A nanobody against the N-terminal domain of a Kyrpidia type I restriction enzyme R protein

The target is the N-terminal domain-containing type I restriction enzyme R protein from Kyrpidia.

Target sequence: MKMFRPDFYVVRKRVEKSLNMLIRNDIYLFEIDVHERTIAHRLAVYLEKEFSSWNIDCEYNRNGYNPKLINLGSRGERRAYPDIIIHHRGTSSNLLAIEMKKLPTQVDPETDKDKLKQYIRHLDYKFGLFLLLSTSIPGCGISEIEWFDEHGRTLS

Starting nanobody, numbered sequentially along the chain: QVQLAESGGGLVQAGGSLRLSCAASGRNFRIANMGWFRQAPGKERDFVAGIVAILGTSYYADSVKGRFTITRDNYKNTLYLQMDSLKPEDTAVYYCKGLAKNLLTGEYSDVWGQGTLVTVSS

Co-folded model of the target and the binder:
Amino acid sequence: MKMFRPDFYVVRKRVEKSLNMLIRNDIYLFEIDVHERTIAHRLAVYLEKEFSSWNIDCEYNRNGYNPKLINLGSRGERRAYPDIIIHHRGTSSNLLAIEMKKLPTQVDPETDKDKLKQYIRHLDYKFGLFLLLSTSIPGCGISEIEWFDEHGRTLS
Amino acid sequence: QVQLAESGGGLVQAGGSLRLSCAASGRNFRIANMGWFRQAPGKERDFVAGIVAILGTSYYADSVKGRFTITRDNYKNTLYLQMDSLKPEDTAVYYCKGLAKNLLTGEYSDVWGQGTLVTVSS
């Protein structure tokens, strides 16, 4: 049974509040260039406060009871799990999938966006969010925020 | 070809105030993040204050919290640093830095200004 999934405005405001808390409280982690997983953990802590009726999971590899797999072209099917998801565990109620990437990078961020889009379409997430982070350099923070609808179309 | 230009430095007595400006100019760019840094004689360059442009969130070094305020005018592509309750220890060359995205290529690069001297007399 799918539960009510809030609209984009509500989700965006709650996420932006969480991102503001991340910057204000944990900018040191950006400055010392920790792994995305460390930043994702801190963001997930703030998201739990804003999405208290939802489960917030990092690198979650299930859809219900089954492993999450997506087709990655010539690589075949692979486990695909975003950095953070907002969902109800054990159900098909999937609200938001978040993918994060650090600058500087050798990998085109569009690759990570494509994986996110396939994930949200395949697993029926209402929204996707891509965050491009700048770390280890003066002027750390979040360089891009890009939202996607359930069809992988850019929302803003 | 983004360029940053600082202004507003000078000599001020302890307890006084100054306002620094950093104007960004160029074509086909967006500034993602900006900040102020300073370098006192014989010392390494230190972080002062930063702003995450897309969120409007500012953050500060402990030594300036409560005394300095960073703001940005998105329309003018200009960063400001309001410095109040200045101390002799604030004497330094102040540098503006930005993380710029080239809107034609999508590439990010660091851009630094040339610096503006602030001297705080006791």
């Amino acid at each position: 049974m799918k539960m009510f999934r809030p609209d984009f405005y509500v989700v965006r405001k709650r996420v932006e509040k969480s991102l503001n808390m991340l910057i204000r409280n944990d900018i040191y982690l950006f400055e010392i260039d920790v792994h995305e997983r460390t930043i994702a953990h801190r963001l997930a802590v703030y998201l739990e406060k804003e999405f208290s009726s939802w489960n917030i999971d990092c690198e979650y590899n299930r859809n219900g009871y089954n492993p999450k797999l997506i087709n990655l072209g010539s690589r075949g099917e692979r486990r695909a799990y975003p950095d953070i998801i907002i969902h109800h565990r054990g159900t098909s109620s999937n609200l938001l999938a978040i993918e994060m990437k650090k600058l500087p990078t050798q990998v085109d961020p569009e690759t990570d966006k494509d994986k996110l889009k396939q994930y949200i379409r395949h697993l029926d997430y209402k929204f996707g969010l891509f965050l491009l982070l700048s770390t280890s350099i003066p002027g750390c923070g979040i360089s891009e925020i890009e939202w996607f609808d359930e069809h992988g179309r850019t929302l803003s | 070809q983004v360029q940053l230009a600082e202004s507003g430095g000078g000599l001020v007595q302890a307890g006084g105030s100054l306002r620094l400006s950093c104007a960004a100019s160029g074509r086909n760019f967006r500034i993602a993040n900006m900040g102020w840094f300073r370098q006192a004689p014989g010392k390494e360059r230190d972080f002062v204050a930063g702003i995450v442009a897309i969120l409007g969130t500012s953050y500060y070094a402990d030594s300036v919290k409560g005394r300095f305020t960073i703001t940005r005018d998105n329309y003018k592509n200009t960063l400001y640093l309001q410095m109040d309750s200045l101390k002799p220890e604030d004497t330094a060359v102040y540098y503006c830095k930005g993380l710029a995205k080239n809107l034609l290529t999508g590439e990010y690069s660091d851009v630094w200004g040339q610096g503006t001297l602030v001297t705080v007399s006791s």

Every structure and every outcome described here is a computational prediction; none comes from an assay.

1. The first variant carries four swaps: asparagine 33 to arginine (CDR1), threonine 57 to aspartate and tyrosine 59 to phenylalanine (both CDR2), and lysine 97 to leucine (CDR3). Relative to the starting design, they make the nanobody a poorer predicted binder of the target. Asn33 hydrogen-bonds to target Ser134, Ser143 and the backbone of Gly139; Arg33 keeps Ser134 but otherwise turns to Thr135 and Pro138. Asp57 loses Thr57's hydrogen bond to target Asn20. Phe59 and Leu97 lose hydrogen bonds to the backbones of Cys140 and Pro138, probably because neither side chain has a polar group to offer. The binder also shifts on the target, so no single swap can be blamed. The starting design remains the incumbent.

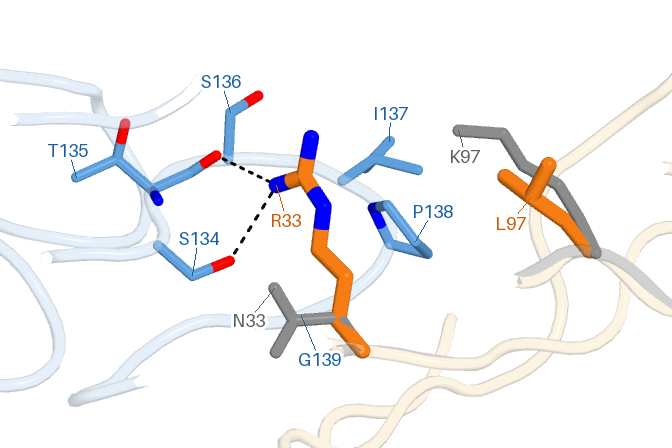
Asparagine 33 to arginine and lysine 97 to leucine, with the old side chains gray, the new ones orange and target residues Ser134 to Gly139 blue. Dashes in these pictures mark polar contacts in a single prediction; the text goes by what most predictions agree on, which may be fewer bonds.

2. Next come isoleucine 31 to methionine (CDR1), isoleucine 54 to valine (CDR2), and leucine 99 to phenylalanine and glycine 106 to arginine (both CDR3). Together they are predicted to stabilize the complex with the target. Residue 31 has no lasting contact before or after. Val54 still rests against target Ile142 and Ile145, giving up only Glu144. Leu99 has just a glancing touch on the target, whereas Phe99 sits against Leu103 and Ser134. Arg106 forms a salt bridge with target Asp108 where glycine made no contact; opposite charges plausibly help here. Asn33 loses its contacts with Gly139, yet the set comes out ahead. This variant becomes the incumbent.

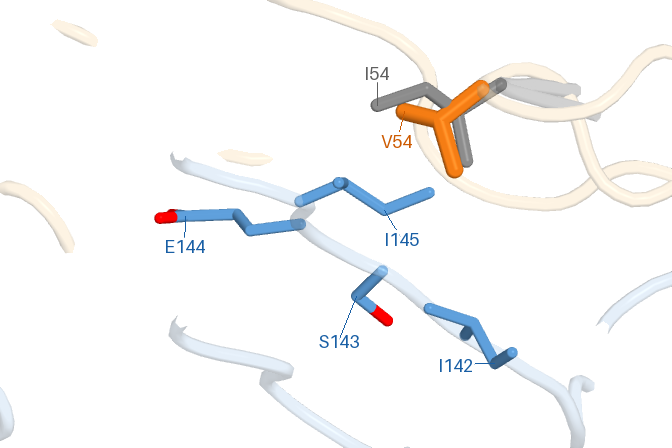
Isoleucine 54 to valine, beside target residues Ile142, Ser143, Glu144 and Ile145.

3. This variant makes three CDR1 swaps: asparagine 28 to aspartate, alanine 32 to serine, and asparagine 33 to leucine. Benchmarked against the incumbent, it ranks far lower for predicted binding. Residue 28 touches nothing in either design. Ser32 has only a slight hold on target Ser143, which Ala32 lies against. Leu33 trades hydrogen bonds to Ser134 and Ser143 for contact with Ser134 and Pro138, as expected when a nonpolar side chain replaces a polar one. The binder shifts as well, and Arg30 loses its hydrogen bond to the backbone of Ser143. Which swap drives the drop is unclear. The incumbent stays.

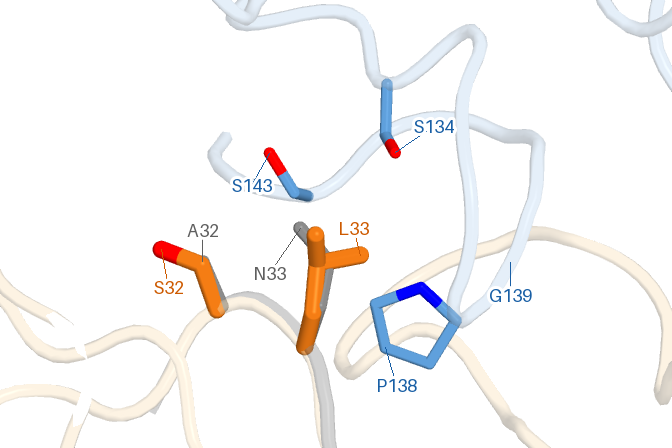
Asparagine 33 to leucine and alanine 32 to serine, near target residues Ser134, Pro138, Gly139 and Ser143.

4. Here the swaps are leucine 55 to tyrosine (CDR2) and lysine 97 to arginine (CDR3). Predicted engagement of the target wanes sharply. In the incumbent, Leu55 nestles against target Leu19 and Ile145, while Lys97 hydrogen-bonds to the backbone of Pro138 and lies against that residue. The model finds no reliable placement for the variant, so its new contacts cannot be read. Tyrosine's greater bulk may suit the Leu55 site poorly, but the two swaps are not separated. The incumbent stays.

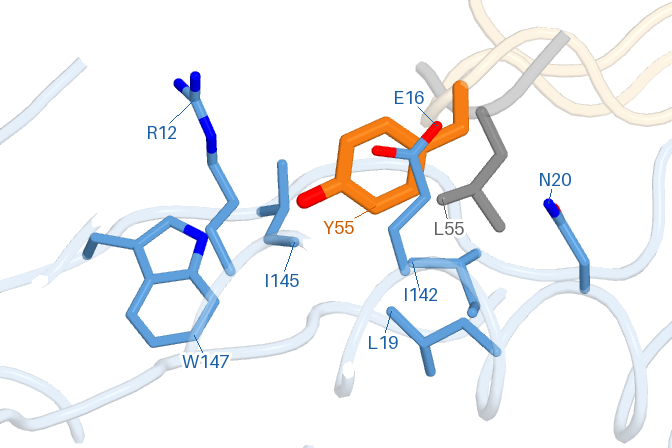
Leucine 55 to tyrosine, among target residues Leu19, Asn20, Ile142 and Ile145.

5. Two neighbors in CDR1 change: asparagine 33 to leucine and methionine 34 to glutamine. With both in place, binding to the target is expected to decrease greatly relative to the incumbent. Asn33 hydrogen-bonds to target Ser134 and Ser143; Met34 has no lasting target contact. No dependable arrangement emerges for the variant. Met34's lack of contact leaves its part unexplained, though a polar glutamine might disturb the binder itself. The incumbent stays.

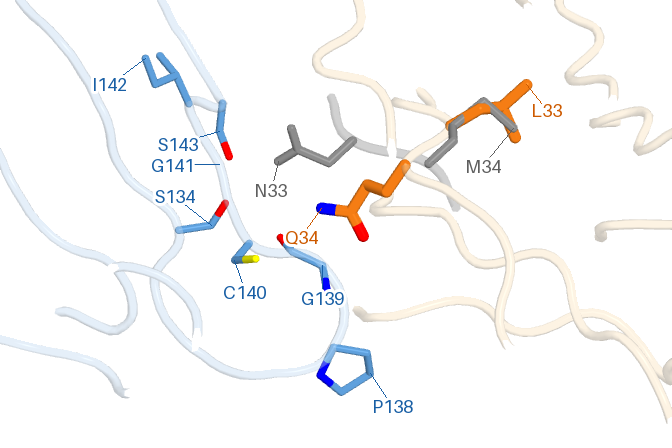
Asparagine 33 to leucine and methionine 34 to glutamine, near target residues Ser134, Gly139, Cys140 and Ser143.

6. This variant combines asparagine 28 to aspartate and asparagine 33 to leucine (both CDR1) with glycine 56 to asparagine (CDR2). The predicted change in binding is an increase. Leu33 gives up hydrogen bonds to target Ser134 and Ser143 and settles against Cys140 and Gly141, where a nonpolar side chain can plausibly make up for the lost polar contacts. Residues 28 and 56 show no lasting contact before or after, so their share is unknown. The same leucine sits in two weaker variants above, so its value seems to depend on its companions. This variant becomes the incumbent.

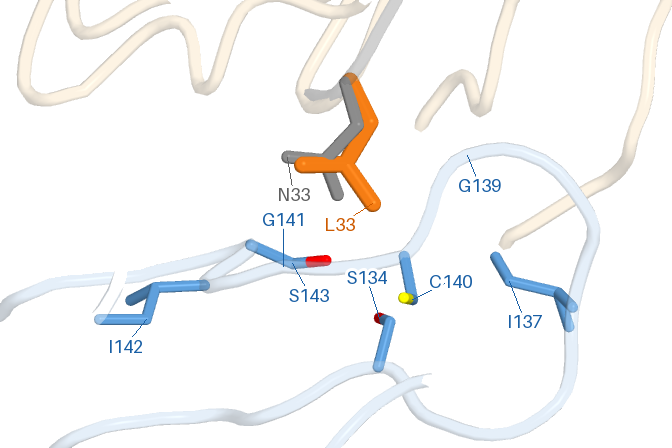
Asparagine 33 to leucine, beside target residues Ser134, Cys140, Gly141 and Ser143.

7. Two side chains shrink: leucine 33 to glycine (CDR1) and leucine 55 to valine (CDR2). Relative to the incumbent, they make the nanobody a much poorer predicted binder of the target. Gly33 only grazes target Gly139 and Cys140, and Val55 keeps Leu19 but loses Ile145. Smaller side chains probably leave less nonpolar contact. Tyr59 and Lys97 also lose their hydrogen bonds to the backbones of Cys140 and Pro138. The incumbent stays.

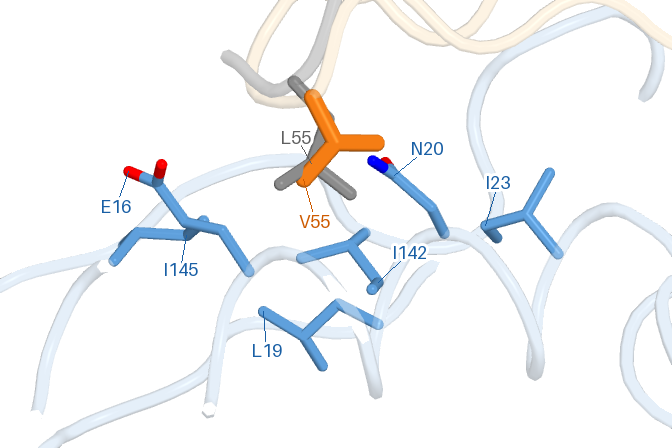
Leucine 55 to valine, among target residues Glu16, Leu19, Ile142 and Ile145.

8. The swaps are arginine 30 to tyrosine and alanine 32 to valine (both CDR1), and valine 54 to phenylalanine (CDR2). The set is predicted to destabilize the complex severely. In the incumbent, Arg30 hydrogen-bonds to the backbone of target Ser143 and forms a salt bridge with Glu144, Ala32 touches Ser143, and Val54 lies against Ile142 and Ile145. The variant's own contacts remain unresolved. Tyrosine cannot supply arginine's positive charge, one likely cost among three changes. The incumbent stays.

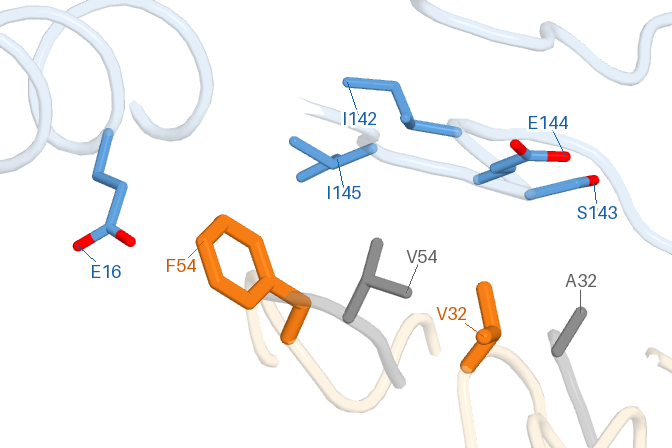
Valine 54 to phenylalanine and alanine 32 to valine, near target residues Ile142, Ser143, Glu144 and Ile145.

9. Four positions change: arginine 30 to methionine (CDR1), valine 54 to isoleucine (CDR2), and phenylalanine 99 to isoleucine and tyrosine 108 to glycine (both CDR3). Benchmarked against the incumbent, the variant ranks far lower for predicted binding. Arg30 again stands to lose its bonds to target Ser143 and Glu144. Phe99 lies against Leu103, Ser134 and Ile137; Tyr108 covers Leu103, Leu132, Ser143 and Glu144 and hydrogen-bonds to Glu144. Glycine has no side chain to replace that coverage, a probable loss, but the model gives no trustworthy view of the variant. The incumbent stays.

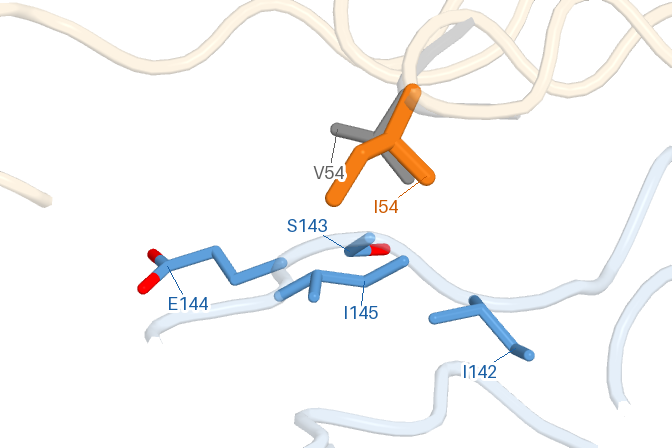
Valine 54 to isoleucine, beside target residues Ile142, Ser143, Glu144 and Ile145.

10. CDR1 takes two swaps, alanine 32 to histidine and leucine 33 to valine. Predicted engagement of the target falls away steeply. Ala32 rests on target Ser143, and Leu33 on Cys140 and Gly141. Histidine's extra size next to Ser143 may be hard to accommodate, but without a settled structure for the variant, neither swap can be singled out. The incumbent stays.

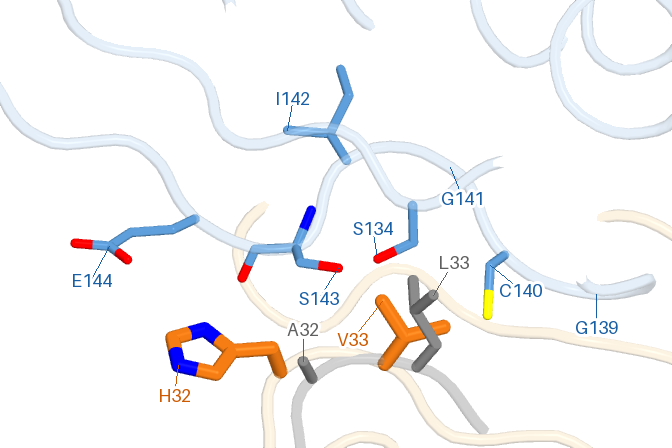
Leucine 33 to valine and alanine 32 to histidine, near target residues Gly139, Cys140, Gly141 and Ser143.

11. This variant pairs threonine 57 to serine and tyrosine 59 to serine (CDR2) with arginine 106 to tryptophan and tyrosine 108 to tryptophan (CDR3). Binding to the target is expected to drop far below the incumbent's. Thr57 hydrogen-bonds to target Asn20, Tyr59 lies against Ile23 and Ile27 and bonds to the backbone of Cys140, Arg106 pairs with Asp108, and Tyr108 bonds to Glu144. Uncharged tryptophan cannot keep the salt bridge to Asp108, a likely penalty. The new contacts are too uncertain to describe. The incumbent stays.

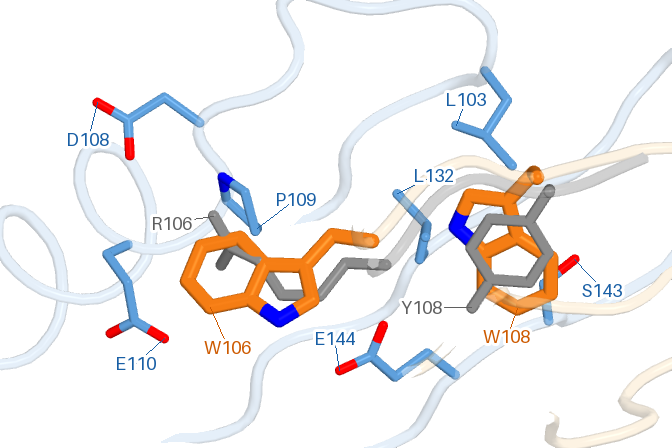
Tyrosine 108 to tryptophan and arginine 106 to tryptophan, near target residues Leu103, Asp108, Leu132 and Glu144.

12. Alanine 32 to serine (CDR1) joins tyrosine 59 to arginine (CDR2). The predicted change in binding is an increase. Ser32 keeps its contact with target Ser143 and adds a hydrogen bond to it, which its hydroxyl makes possible. Arg59 retains Ile27 and the hydrogen bond to the backbone of Cys140, but gives up Ile23, as does Thr57. The gain belongs to the pair, since neither swap is tested alone. This variant becomes the incumbent.

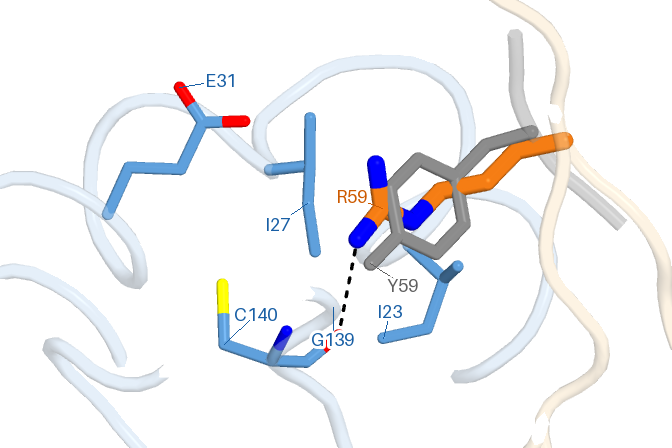
Tyrosine 59 to arginine, among target residues Ile23, Ile27, Glu31 and Cys140.

13. The swaps are leucine 33 to tryptophan (CDR1), and valine 52 to arginine and leucine 55 to tyrosine (both CDR2). Relative to the incumbent, they make the nanobody a far poorer predicted binder of the target. Leu33 lies against target Cys140 and Gly141, Val52 against Ile23 and Ile142, and Leu55 against Glu16, Leu19 and Ile145. A charged arginine is probably a poor match for the two isoleucines. The variant's placement is unreliable, so the contributions stay mixed. The incumbent stays.

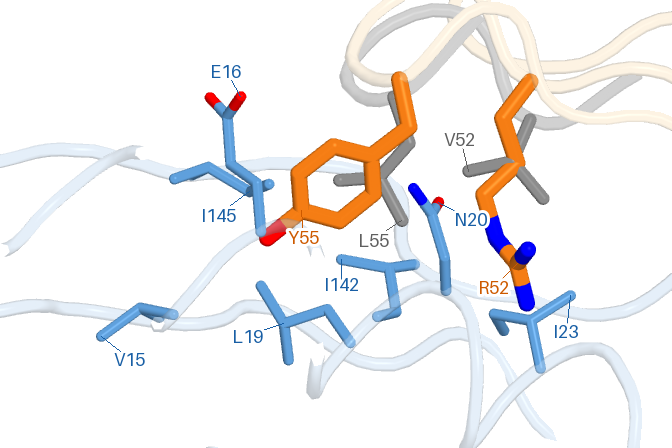
Valine 52 to arginine and leucine 55 to tyrosine, among target residues Leu19, Ile23, Ile142 and Ile145.

14. Leucine 55 becomes asparagine (CDR2) and tyrosine 108 becomes glutamine (CDR3). The pair is predicted to destabilize the complex strongly. Leu55 lies against target Glu16, Leu19 and Ile145, and Tyr108 spans Leu103, Leu132, Ser143 and Glu144. Both replacements are polar and nonaromatic, so nonpolar contact probably suffers, although the model offers no firm picture of what replaces it. The incumbent stays.

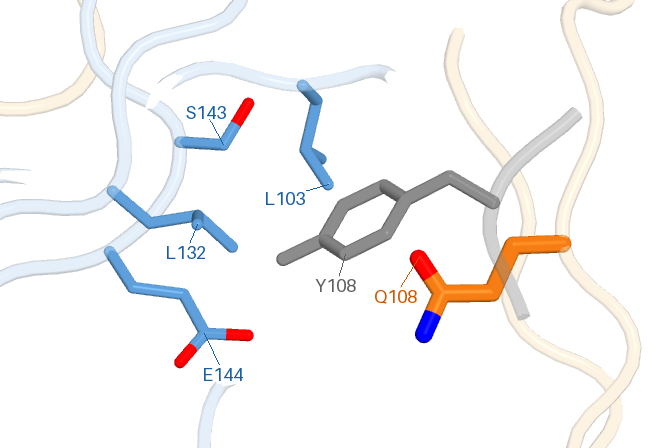
Tyrosine 108 to glutamine, beside target residues Leu103, Leu132, Ser143 and Glu144.

15. The swaps are serine 32 to valine (CDR1), leucine 55 to tyrosine (CDR2) and phenylalanine 99 to leucine (CDR3). Benchmarked against the incumbent, this variant ranks far lower for predicted binding. Val32 still touches target Ser143 but, lacking a hydroxyl, loses the hydrogen bond. Tyr55 reaches Leu19, Asn20 and Ile142 but leaves Glu16 and Ile145; Leu99 keeps only Leu103. The binder shifts too, moving Leu33 off Cys140 and Gly141. The incumbent stays.

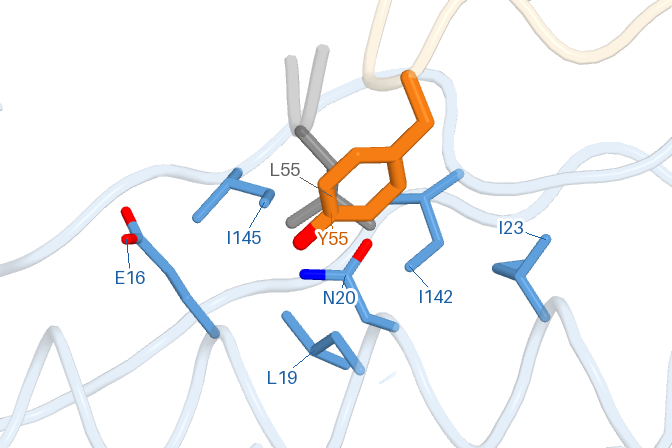
Leucine 55 to tyrosine, among target residues Glu16, Leu19, Ile142 and Ile145.

The best design overall is variant 12, predicted to bind far better than the starting nanobody.

Final sequence: QVQLAESGGGLVQAGGSLRLSCAASGRDFRMSLMGWFRQAPGKERDFVAGIVAVLNTSRYADSVKGRFTITRDNYKNTLYLQMDSLKPEDTAVYYCKGFAKNLLTREYSDVWGQGTLVTVSS

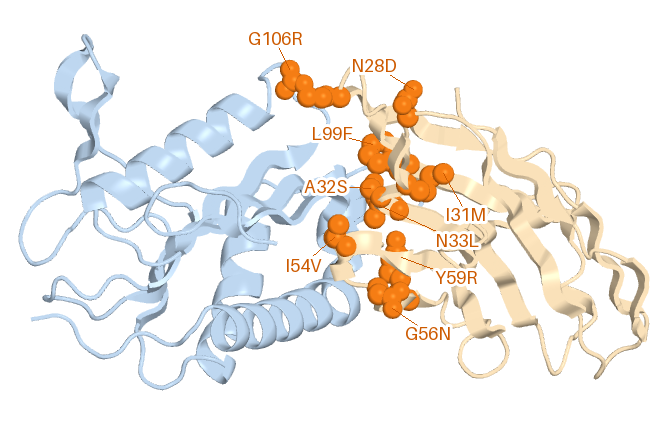
The whole final complex, with the target pale blue, the nanobody pale orange and the side chains that differ from the start shown as orange spheres.

What this target wants from a binder, as far as the predictions go, is a nonpolar center ringed by polar and charged contacts. They favor leucine at 55, facing target Leu19 and Ile145: tyrosine, valine and asparagine all appear only in much weaker variants. They also favor small nonpolar valine at 52 and 54, and an aromatic at 99 and 108, with Tyr108 also bonding to Glu144. At the rim, Arg30 and Lys101 pair with target Glu144 and Arg106 with Asp108, while Lys97 holds the backbone of Pro138. Position 59 does best with a side chain that can bond to the backbone of Cys140, as tyrosine and arginine do.

Leucine at 33 and serine at 32 are less certain, since each appears in both stronger and weaker variants. The predictions advise against removing the positive charge at 30 or 106, placing a charge at 52, or trimming 108. Because every variant combines swaps, these remain leanings rather than proven rules for single positions.